# Side chains at the interface of a MarR minibinder

The starting design is an 83-residue minibinder that lies across an arginine-rich helix and the following loop of its target, a MarR family transcriptional regulator from Acidimicrobiales. Every structure and binding outcome described here is computed rather than measured.

Target: MDDHSADDVDLSTSADIDRLRVALIRVSRRIRTQARGDFSPSQLAVLGTIINHEPLTNSEIAEREHVRASTTSKIVDTLERAGLVRRTPDPDDRRRVQISVTDDGQVYADEVRAAGRTWLARQLEALDAGDVAIIGAAVPALERLLIGEPD

Starting design: GFSRRKLRKALREVLKDVGIDDVSDEEFESKVDSLENDGPQDKQDLEDALYELLSDKDPDNPAEFNKYLKEKFETEEFSKLIQ

This is the structural model for those sequences.
Amino acid sequence: MDDHSADDVDLSTSADIDRLRVALIRVSRRIRTQARGDFSPSQLAVLGTIINHEPLTNSEIAEREHVRASTTSKIVDTLERAGLVRRTPDPDDRRRVQISVTDDGQVYADEVRAAGRTWLARQLEALDAGDVAIIGAAVPALERLLIGEPD
Amino acid sequence: GFSRRKLRKALREVLKDVGIDDVSDEEFESKVDSLENDGPQDKQDLEDALYELLSDKDPDNPAEFNKYLKEKFETEEFSKLIQ
Repeated sequence: MDDHSADDVDLSTSADIDRLRVALIRVSRRIRTQARGDFSPSQLAVLGTIINHEPLTNSEIAEREHVRASTTSKIVDTLERAGLVRRTPDPDDRRRVQISVTDDGQVYADEVRAAGRTWLARQLEALDAGDVAIIGAAVPALERLLIGEPD
Repeated sequence: GFSRRKLRKALREVLKDVGIDDVSDEEFESKVDSLENDGPQDKQDLEDALYELLSDKDPDNPAEFNKYLKEKFETEEFSKLIQ
């Protein structure tokens, strides 16, 4: 039997749970890497963090990314030189510098997200309608996996 | 997928080619662990994993590293190394 349907996977076993883990990693990486070339994954991650939480200091970015402040400063330097972010003085403390995204940075981030979405749409178009329906039905359950944190 | 031995060979070849020589034995094996745990199943998976793992280590230009990886993975020599 060379069928790759969902009935070949029994998530009650460690081996099939690992297959799910690997499948999620592979798809996620392919989505992320559709915009490979101009910036490293770390640089794009920092850009995304700035977009989502701006304005941020270098230290706040470093904390969110779980990296050293010196590494973050180099990444921010690169993004600033490319025109994607800017450093501005904190209005409440002029010695403190805040980092925010530029219009060009937002456009670039939108293009990165669009590249991943376009790839995924093409892959879905190549699948049988049954597989697409199964994936679509699975989306809410996958989202619930992320919520499964009681307080 | 790829055996741990082939993952090690691929990582060492790429580090040598791009001139990254400040990786300790411990860091090297940790990177091999990361590749193995990700479970790449084909050449494109491995190429993407190496890009993500090493693009911050290639000091000057992610675009040139990306180009290098695409070209390296198209060579017959490298394909045989990881087959």

The binder's helix 2 and the loop after it meet target R21, I25, R26, R29 and R30. Its acidic helix 3 runs from target R26 past R36 to S42, and its helix 4 sits against the target loop spanning R36 to S40. Each variant is built on and compared with the incumbent, the best design so far.

## The acidic face and its neighbouring loop

What do N37→G and E52→M together do to target engagement? They probably weaken it greatly. In the incumbent, the backbone of binder N37 hydrogen-bonds to target R21, while binder E52 forms salt bridges with target R29 and R32 and rests against T33 and P41. The variant cannot be placed reliably. Methionine cannot form salt bridges and glycine tends to loosen helices, so either replacement could be responsible.

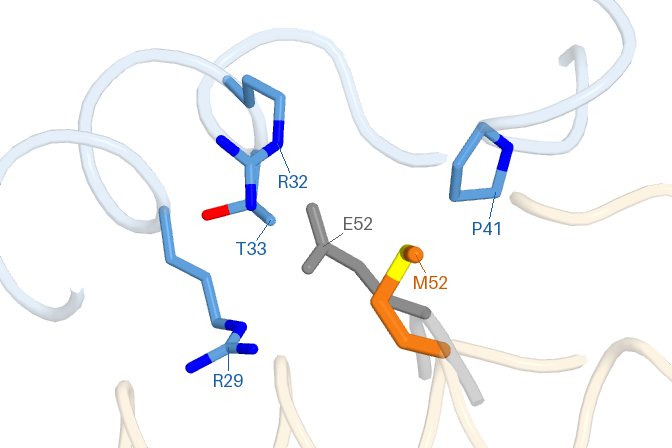
E52→M is laid onto the earlier pose near target R29, R32, T33 and P41, with the old side chain gray, the new one orange and target residues blue. These views use one predicted model apiece and draw its polar contacts as dashes; some don't hold up in repeat predictions, and the text doesn't count them.

Is G39→L expected to enhance or reduce affinity? It is expected to reduce it. This binder loop glycine only grazes target V22 and R26, whereas leucine settles against V22. Some contacts form nearby, but binder N37 loses its bond to target R21, and binder D38 trades its salt bridge with target R29 for a backbone hydrogen bond. Making room for a side chain may disturb the neighbours.

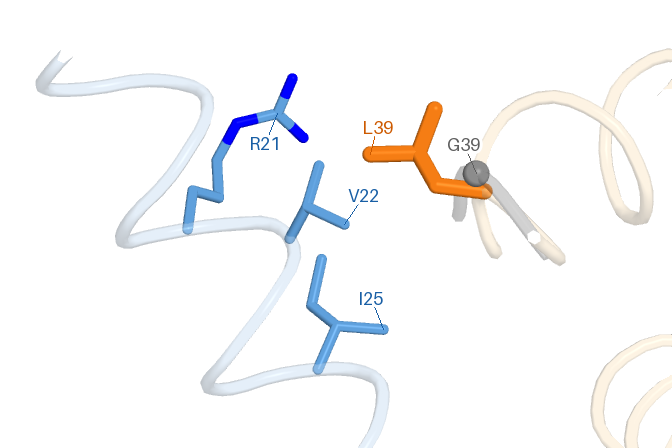
G39→L is shown with target R21, V22 and I25.

Is predicted binding lost with E52→D? Yes, it declines sharply. No dependable pose remains. Aspartate keeps the charge but is one methylene shorter, which suggests that binder position 52 needs glutamate's reach to bridge target R29 and R32.

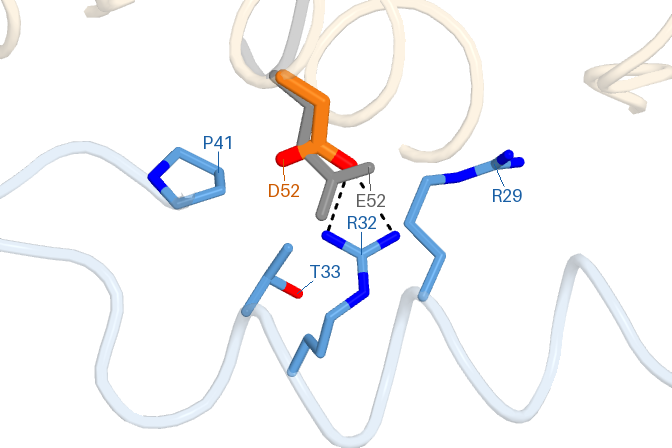
E52→D is shown with target R29, R32, T33 and P41.

With E47→W, is modelled binding tightened or loosened? Greatly loosened, by the look of it. E47, on binder helix 3, lies against target R36 and forms a salt bridge with it, while the variant's placement is uncertain. Tryptophan can stack on arginine, but here a bulky neutral ring appears to be a poor substitute for a carboxylate.

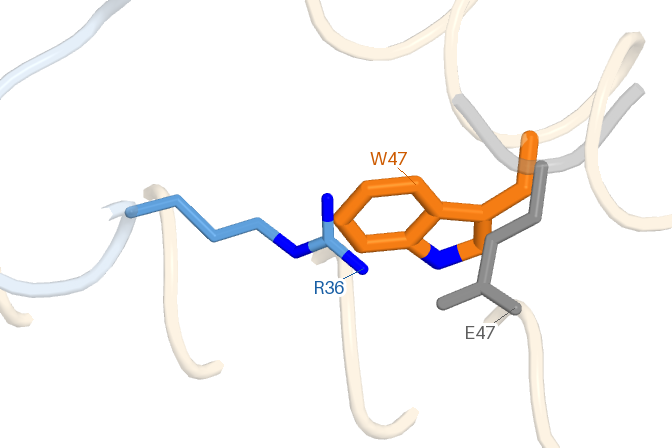
E47→W is shown with target R36.

What is the consequence of D48→Q for target engagement? Probably much weaker engagement. From the middle of helix 3, binder D48 pairs with target R30 and R36, hydrogen-bonds to T33 and touches R29. With glutamine, no convincing complex emerges, plausibly because a longer, neutral side chain cannot hold both arginines.

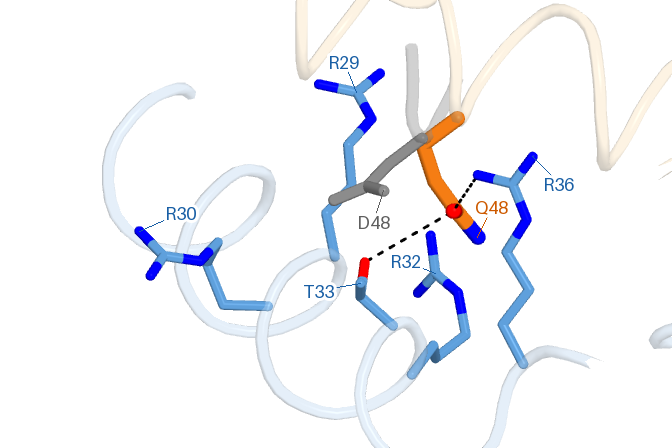
D48→Q is shown with target R29, R30, R32, T33 and R36.

## Around the target loop

Are Y51→F and P62→S together expected to enhance or reduce affinity? They are expected to reduce it. Phenylalanine on binder helix 3 still rests on target R36 and P41, but it lacks the hydroxyl, and the bonds to the backbone of target G37 and F39 disappear. Serine on binder helix 4 keeps proline's contact with target F39 and exchanges packing on S40 for a bond to its backbone. Binder D60 also gains a bond to target T78. The missing hydroxyl is a plausible cost, though neither replacement is tested alone.

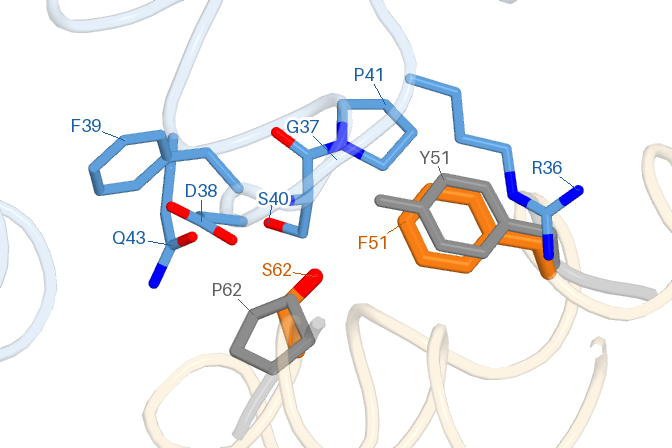
Y51→F and P62→S are shown with target R36 through P41 and Q43.

Does E47→Q cost the design binding? Yes, binding is predicted to decline. Glutamine only brushes target R36, and the salt bridge is gone. Hydrogen bonds from binder D48 to target T33 and from binder Y51 to target G37 also vanish. Since glutamine is nearly the size of glutamate, the result points to charge as what matters here.

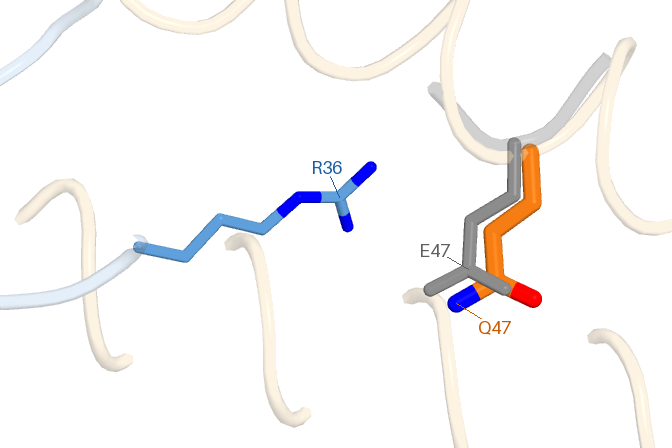
E47→Q is shown with target R36.

Does P62→I tighten or loosen modelled binding? It appears to tighten it. Proline on binder helix 4 touches target F39 and S40, and isoleucine extends that contact to target D38, although binder Y51 slips off target P41. The branched side chain may cover the loop more fully. This variant becomes the incumbent.

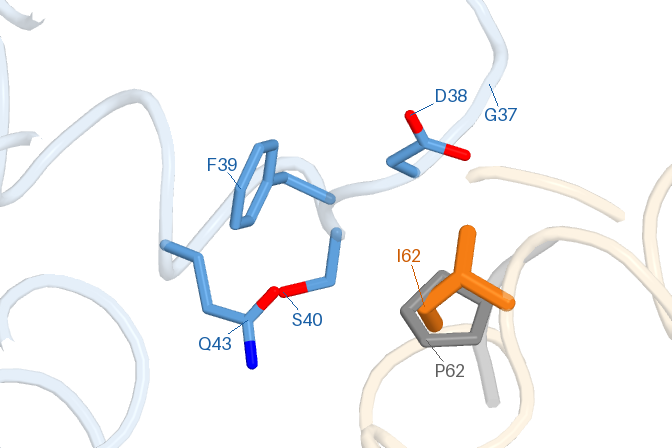
P62→I is shown with target G37, D38, F39, S40 and Q43.

## The binder loop and helices 3 and 4

How does P40→L affect target engagement? It probably strengthens it. Proline in the binder loop has no consistent partner, and leucine only skims target R29. Farther off, binder D56 gains contacts with target P41 and the S42 backbone, while binder Y51 and A63 lose bonds to target F39 and G37, respectively. These contacts do not readily explain the gain. L40 is carried forward alongside I62.

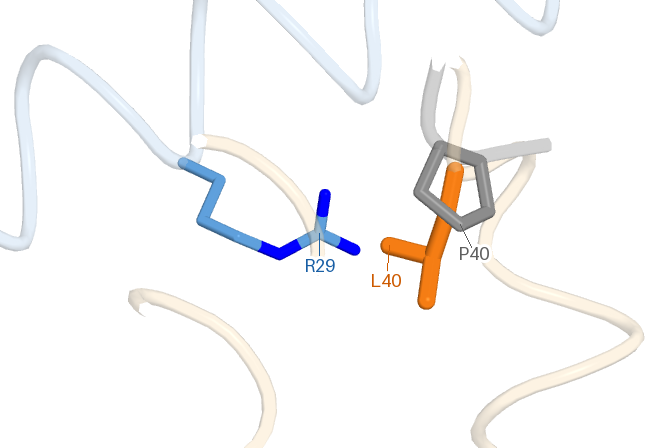
P40→L is shown with target R29.

Is the pair I62→D and N66→E expected to be affinity-enhancing or affinity-reducing? Strongly reducing, the prediction says. On the incumbent's helix 4, I62 lies against target F39 and S40, and N66 hydrogen-bonds to target R36. The variant has no trustworthy placement. Acids might seem suited to an arginine-rich target, but these would sit near target D38, and one removes nonpolar packing. Their separate effects are unknown.

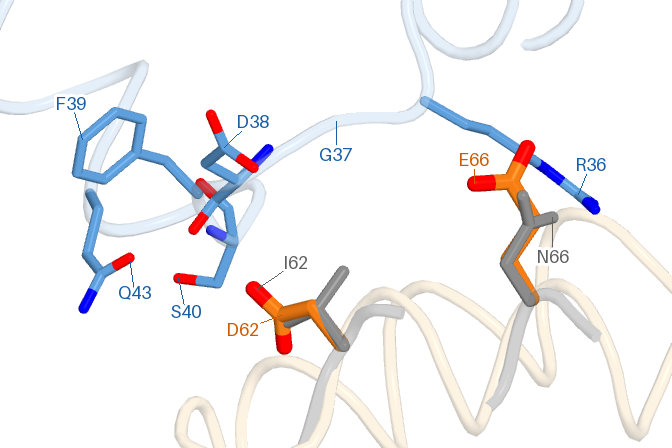
I62→D and N66→E are laid onto the earlier pose beside target R36 through S40 and Q43.

Is predicted binding lost with E47→D and A63→Q? No, it is gained. The shorter acid at binder position 47 keeps the salt bridge to target R36. On binder helix 4, glutamine hydrogen-bonds to target D38, where the incumbent's alanine has no lasting contact. Binder Y51 also regains its bond to target F39, and both it and binder N66 settle against target G37. The credit cannot be divided, and both replacements join the incumbent.

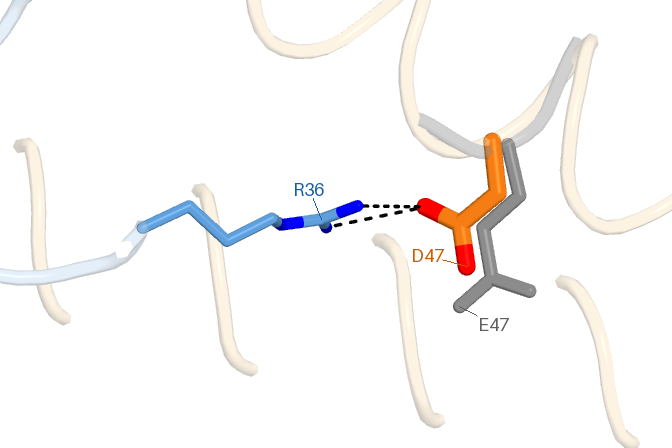
E47→D is shown with target R36.

With D45→E, is modelled binding tightened or loosened? Seemingly neither. D45 on binder helix 3 pairs with target R26 and R30, whereas glutamate pairs only with R26. Binder D42 loses both its salt bridges, and binder Q44 leaves target R30. The contacts do not explain why this costs so little. The incumbent keeps D45.

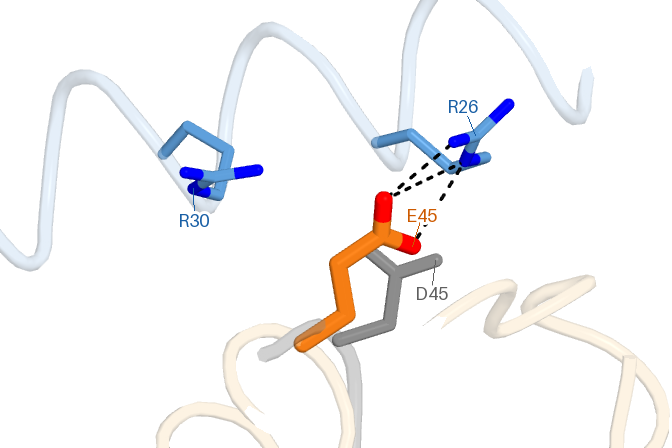
D45→E is shown with target R26 and R30.

What follows for target engagement from I62→M? Probably weaker engagement. Binder I62 now spans target G37, D38, F39 and S40, while methionine meets only the last two. Both are hydrophobic, so isoleucine's compact, branched shape seems to suit this loop better than a long, flexible chain.

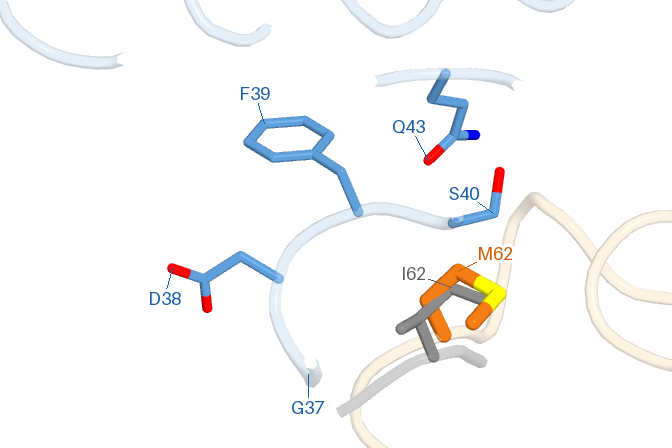
I62→M is shown with target G37, D38, F39, S40 and Q43.

Are D45→L and N66→Q together expected to raise or lower affinity? They are expected to lower it greatly. No reliable pose is found. Leucine cannot reproduce the salt bridges from binder D45 to target R26 and R30, and glutamine may be too long to sit where binder N66 meets target R36 and G37. Losing the charge is a reasonable suspect, since glutamate is tolerated at 45, but the cause is not isolated.

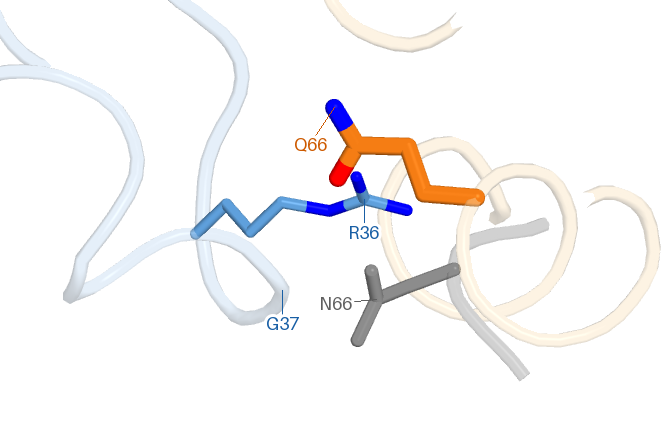
N66→Q is laid onto the earlier pose beside target R36 and G37.

## Helix 3 and its flanking loops

Is predicted binding lost with D56→L and D60→E? Yes, it declines. D56 on binder helix 3 hydrogen-bonds to target S40 and S42, and D60 in the next loop lightly touches target R81. Neither new side chain holds a contact, and binder I62 loses target G37 and D38. Leucine's inability to bond to the serines is a likely factor, though the other replacement may contribute.

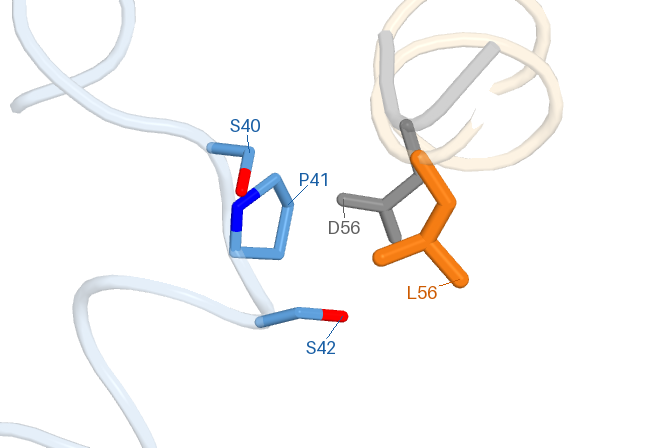
D56→L is shown with target S40, P41 and S42.

Does G39→Q tighten or loosen modelled binding? It appears to loosen it greatly. Unlike glycine, glutamine in the binder loop leans on target I25 and hydrogen-bonds to R29. Yet binder N37 loses its bond to target R21, and binder D38 its salt bridge with target R29. Leucine causes the same two losses, suggesting that this turn depends on glycine's small size or backbone freedom.

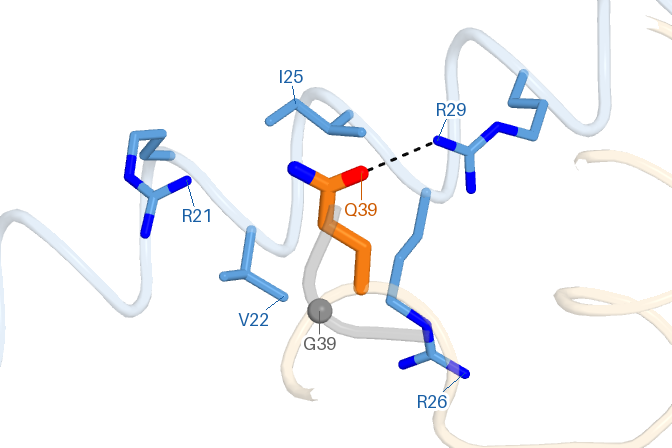
G39→Q is shown with target R21, V22, I25, R26 and R29.

What does Q44→H do to target engagement? It probably makes it much weaker. Glutamine on binder helix 3 lies against target R30, which histidine hardly reaches. Elsewhere, binder Y51 and I62 lose some packing while E52 and N66 gain some. A rigid ring may fit poorly beside the arginine, but these modest shifts do not account for so large a drop.

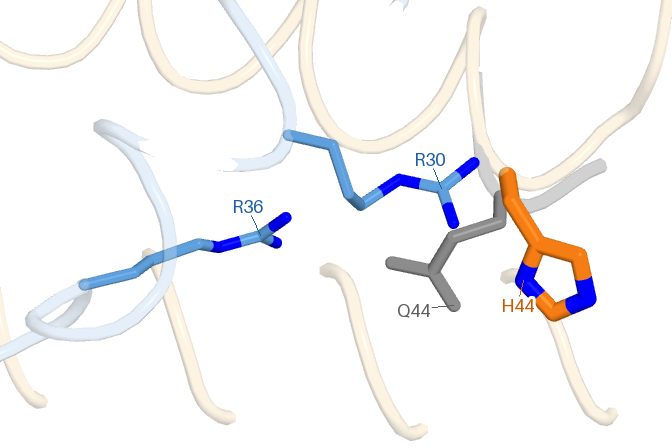
Q44→H is shown with target R30 and R36.

Is Y51→L expected to enhance or reduce affinity? It is expected to reduce it greatly. Leucine still touches target R36 but loses tyrosine's packing on target G37 and its bonds to the G37 and F39 backbone. As in the variant containing phenylalanine, the hydroxyl is absent, which supports the inference that this site wants a ring carrying a hydrogen-bonding group into the loop.

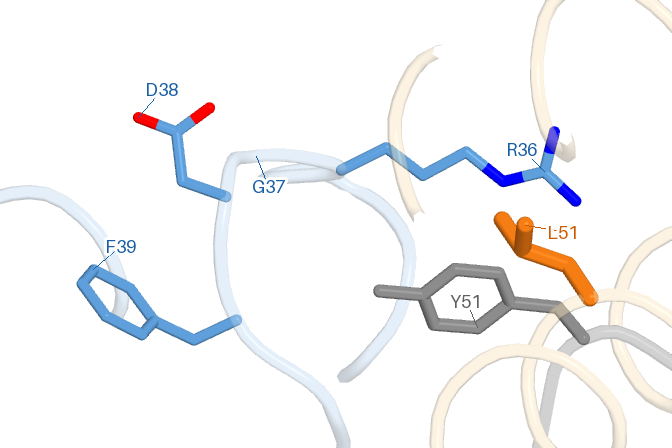
Y51→L is shown with target R36, G37, D38 and F39.

## The whole interface

The best design overall carries P40→L, E47→D, P62→I and A63→Q. It is predicted to bind far better than the start, and its interface is modelled with confidence.

Final design: GFSRRKLRKALREVLKDVGIDDVSDEEFESKVDSLENDGLQDKQDLDDALYELLSDKDPDNIQEFNKYLKEKFETEEFSKLIQ

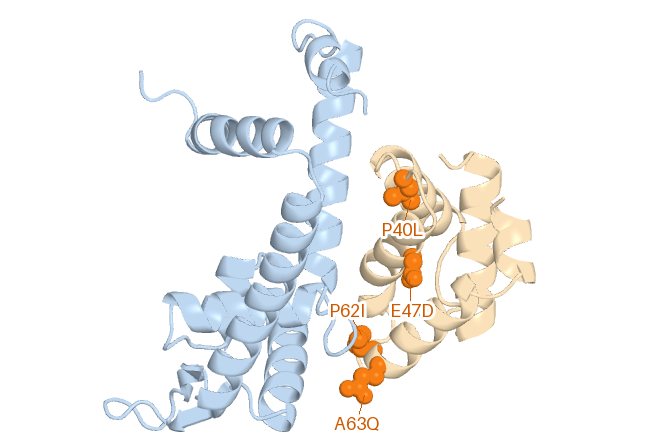
The final complex has the target in pale blue and the binder in pale orange, with side chains that differ from the start as orange spheres.

Against the target's arginines, the predictions favor carefully placed acids on the binder: aspartate at 48, the longer glutamate at 52, and either acid at 45 and 47. Nearby, they favor glutamine at 44, leucine at 40 and glycine at 39, which seems to let binder N37 and D38 keep their partners.

Along the target loop, they favor binder tyrosine at 51 for backbone hydrogen bonds and isoleucine at 62 for packing. Polar partners at binder D56, Q63 and N66 also look useful, although that evidence comes only from paired replacements.

The predictions argue against neutralizing the binder's interface acids, shortening E52, adding a side chain at 39, putting histidine at 44 or giving up the tyrosine at 51. They also caution against adding acids to helix 4 merely because the target is rich in arginine, since each charge appears to need the appropriate position and reach.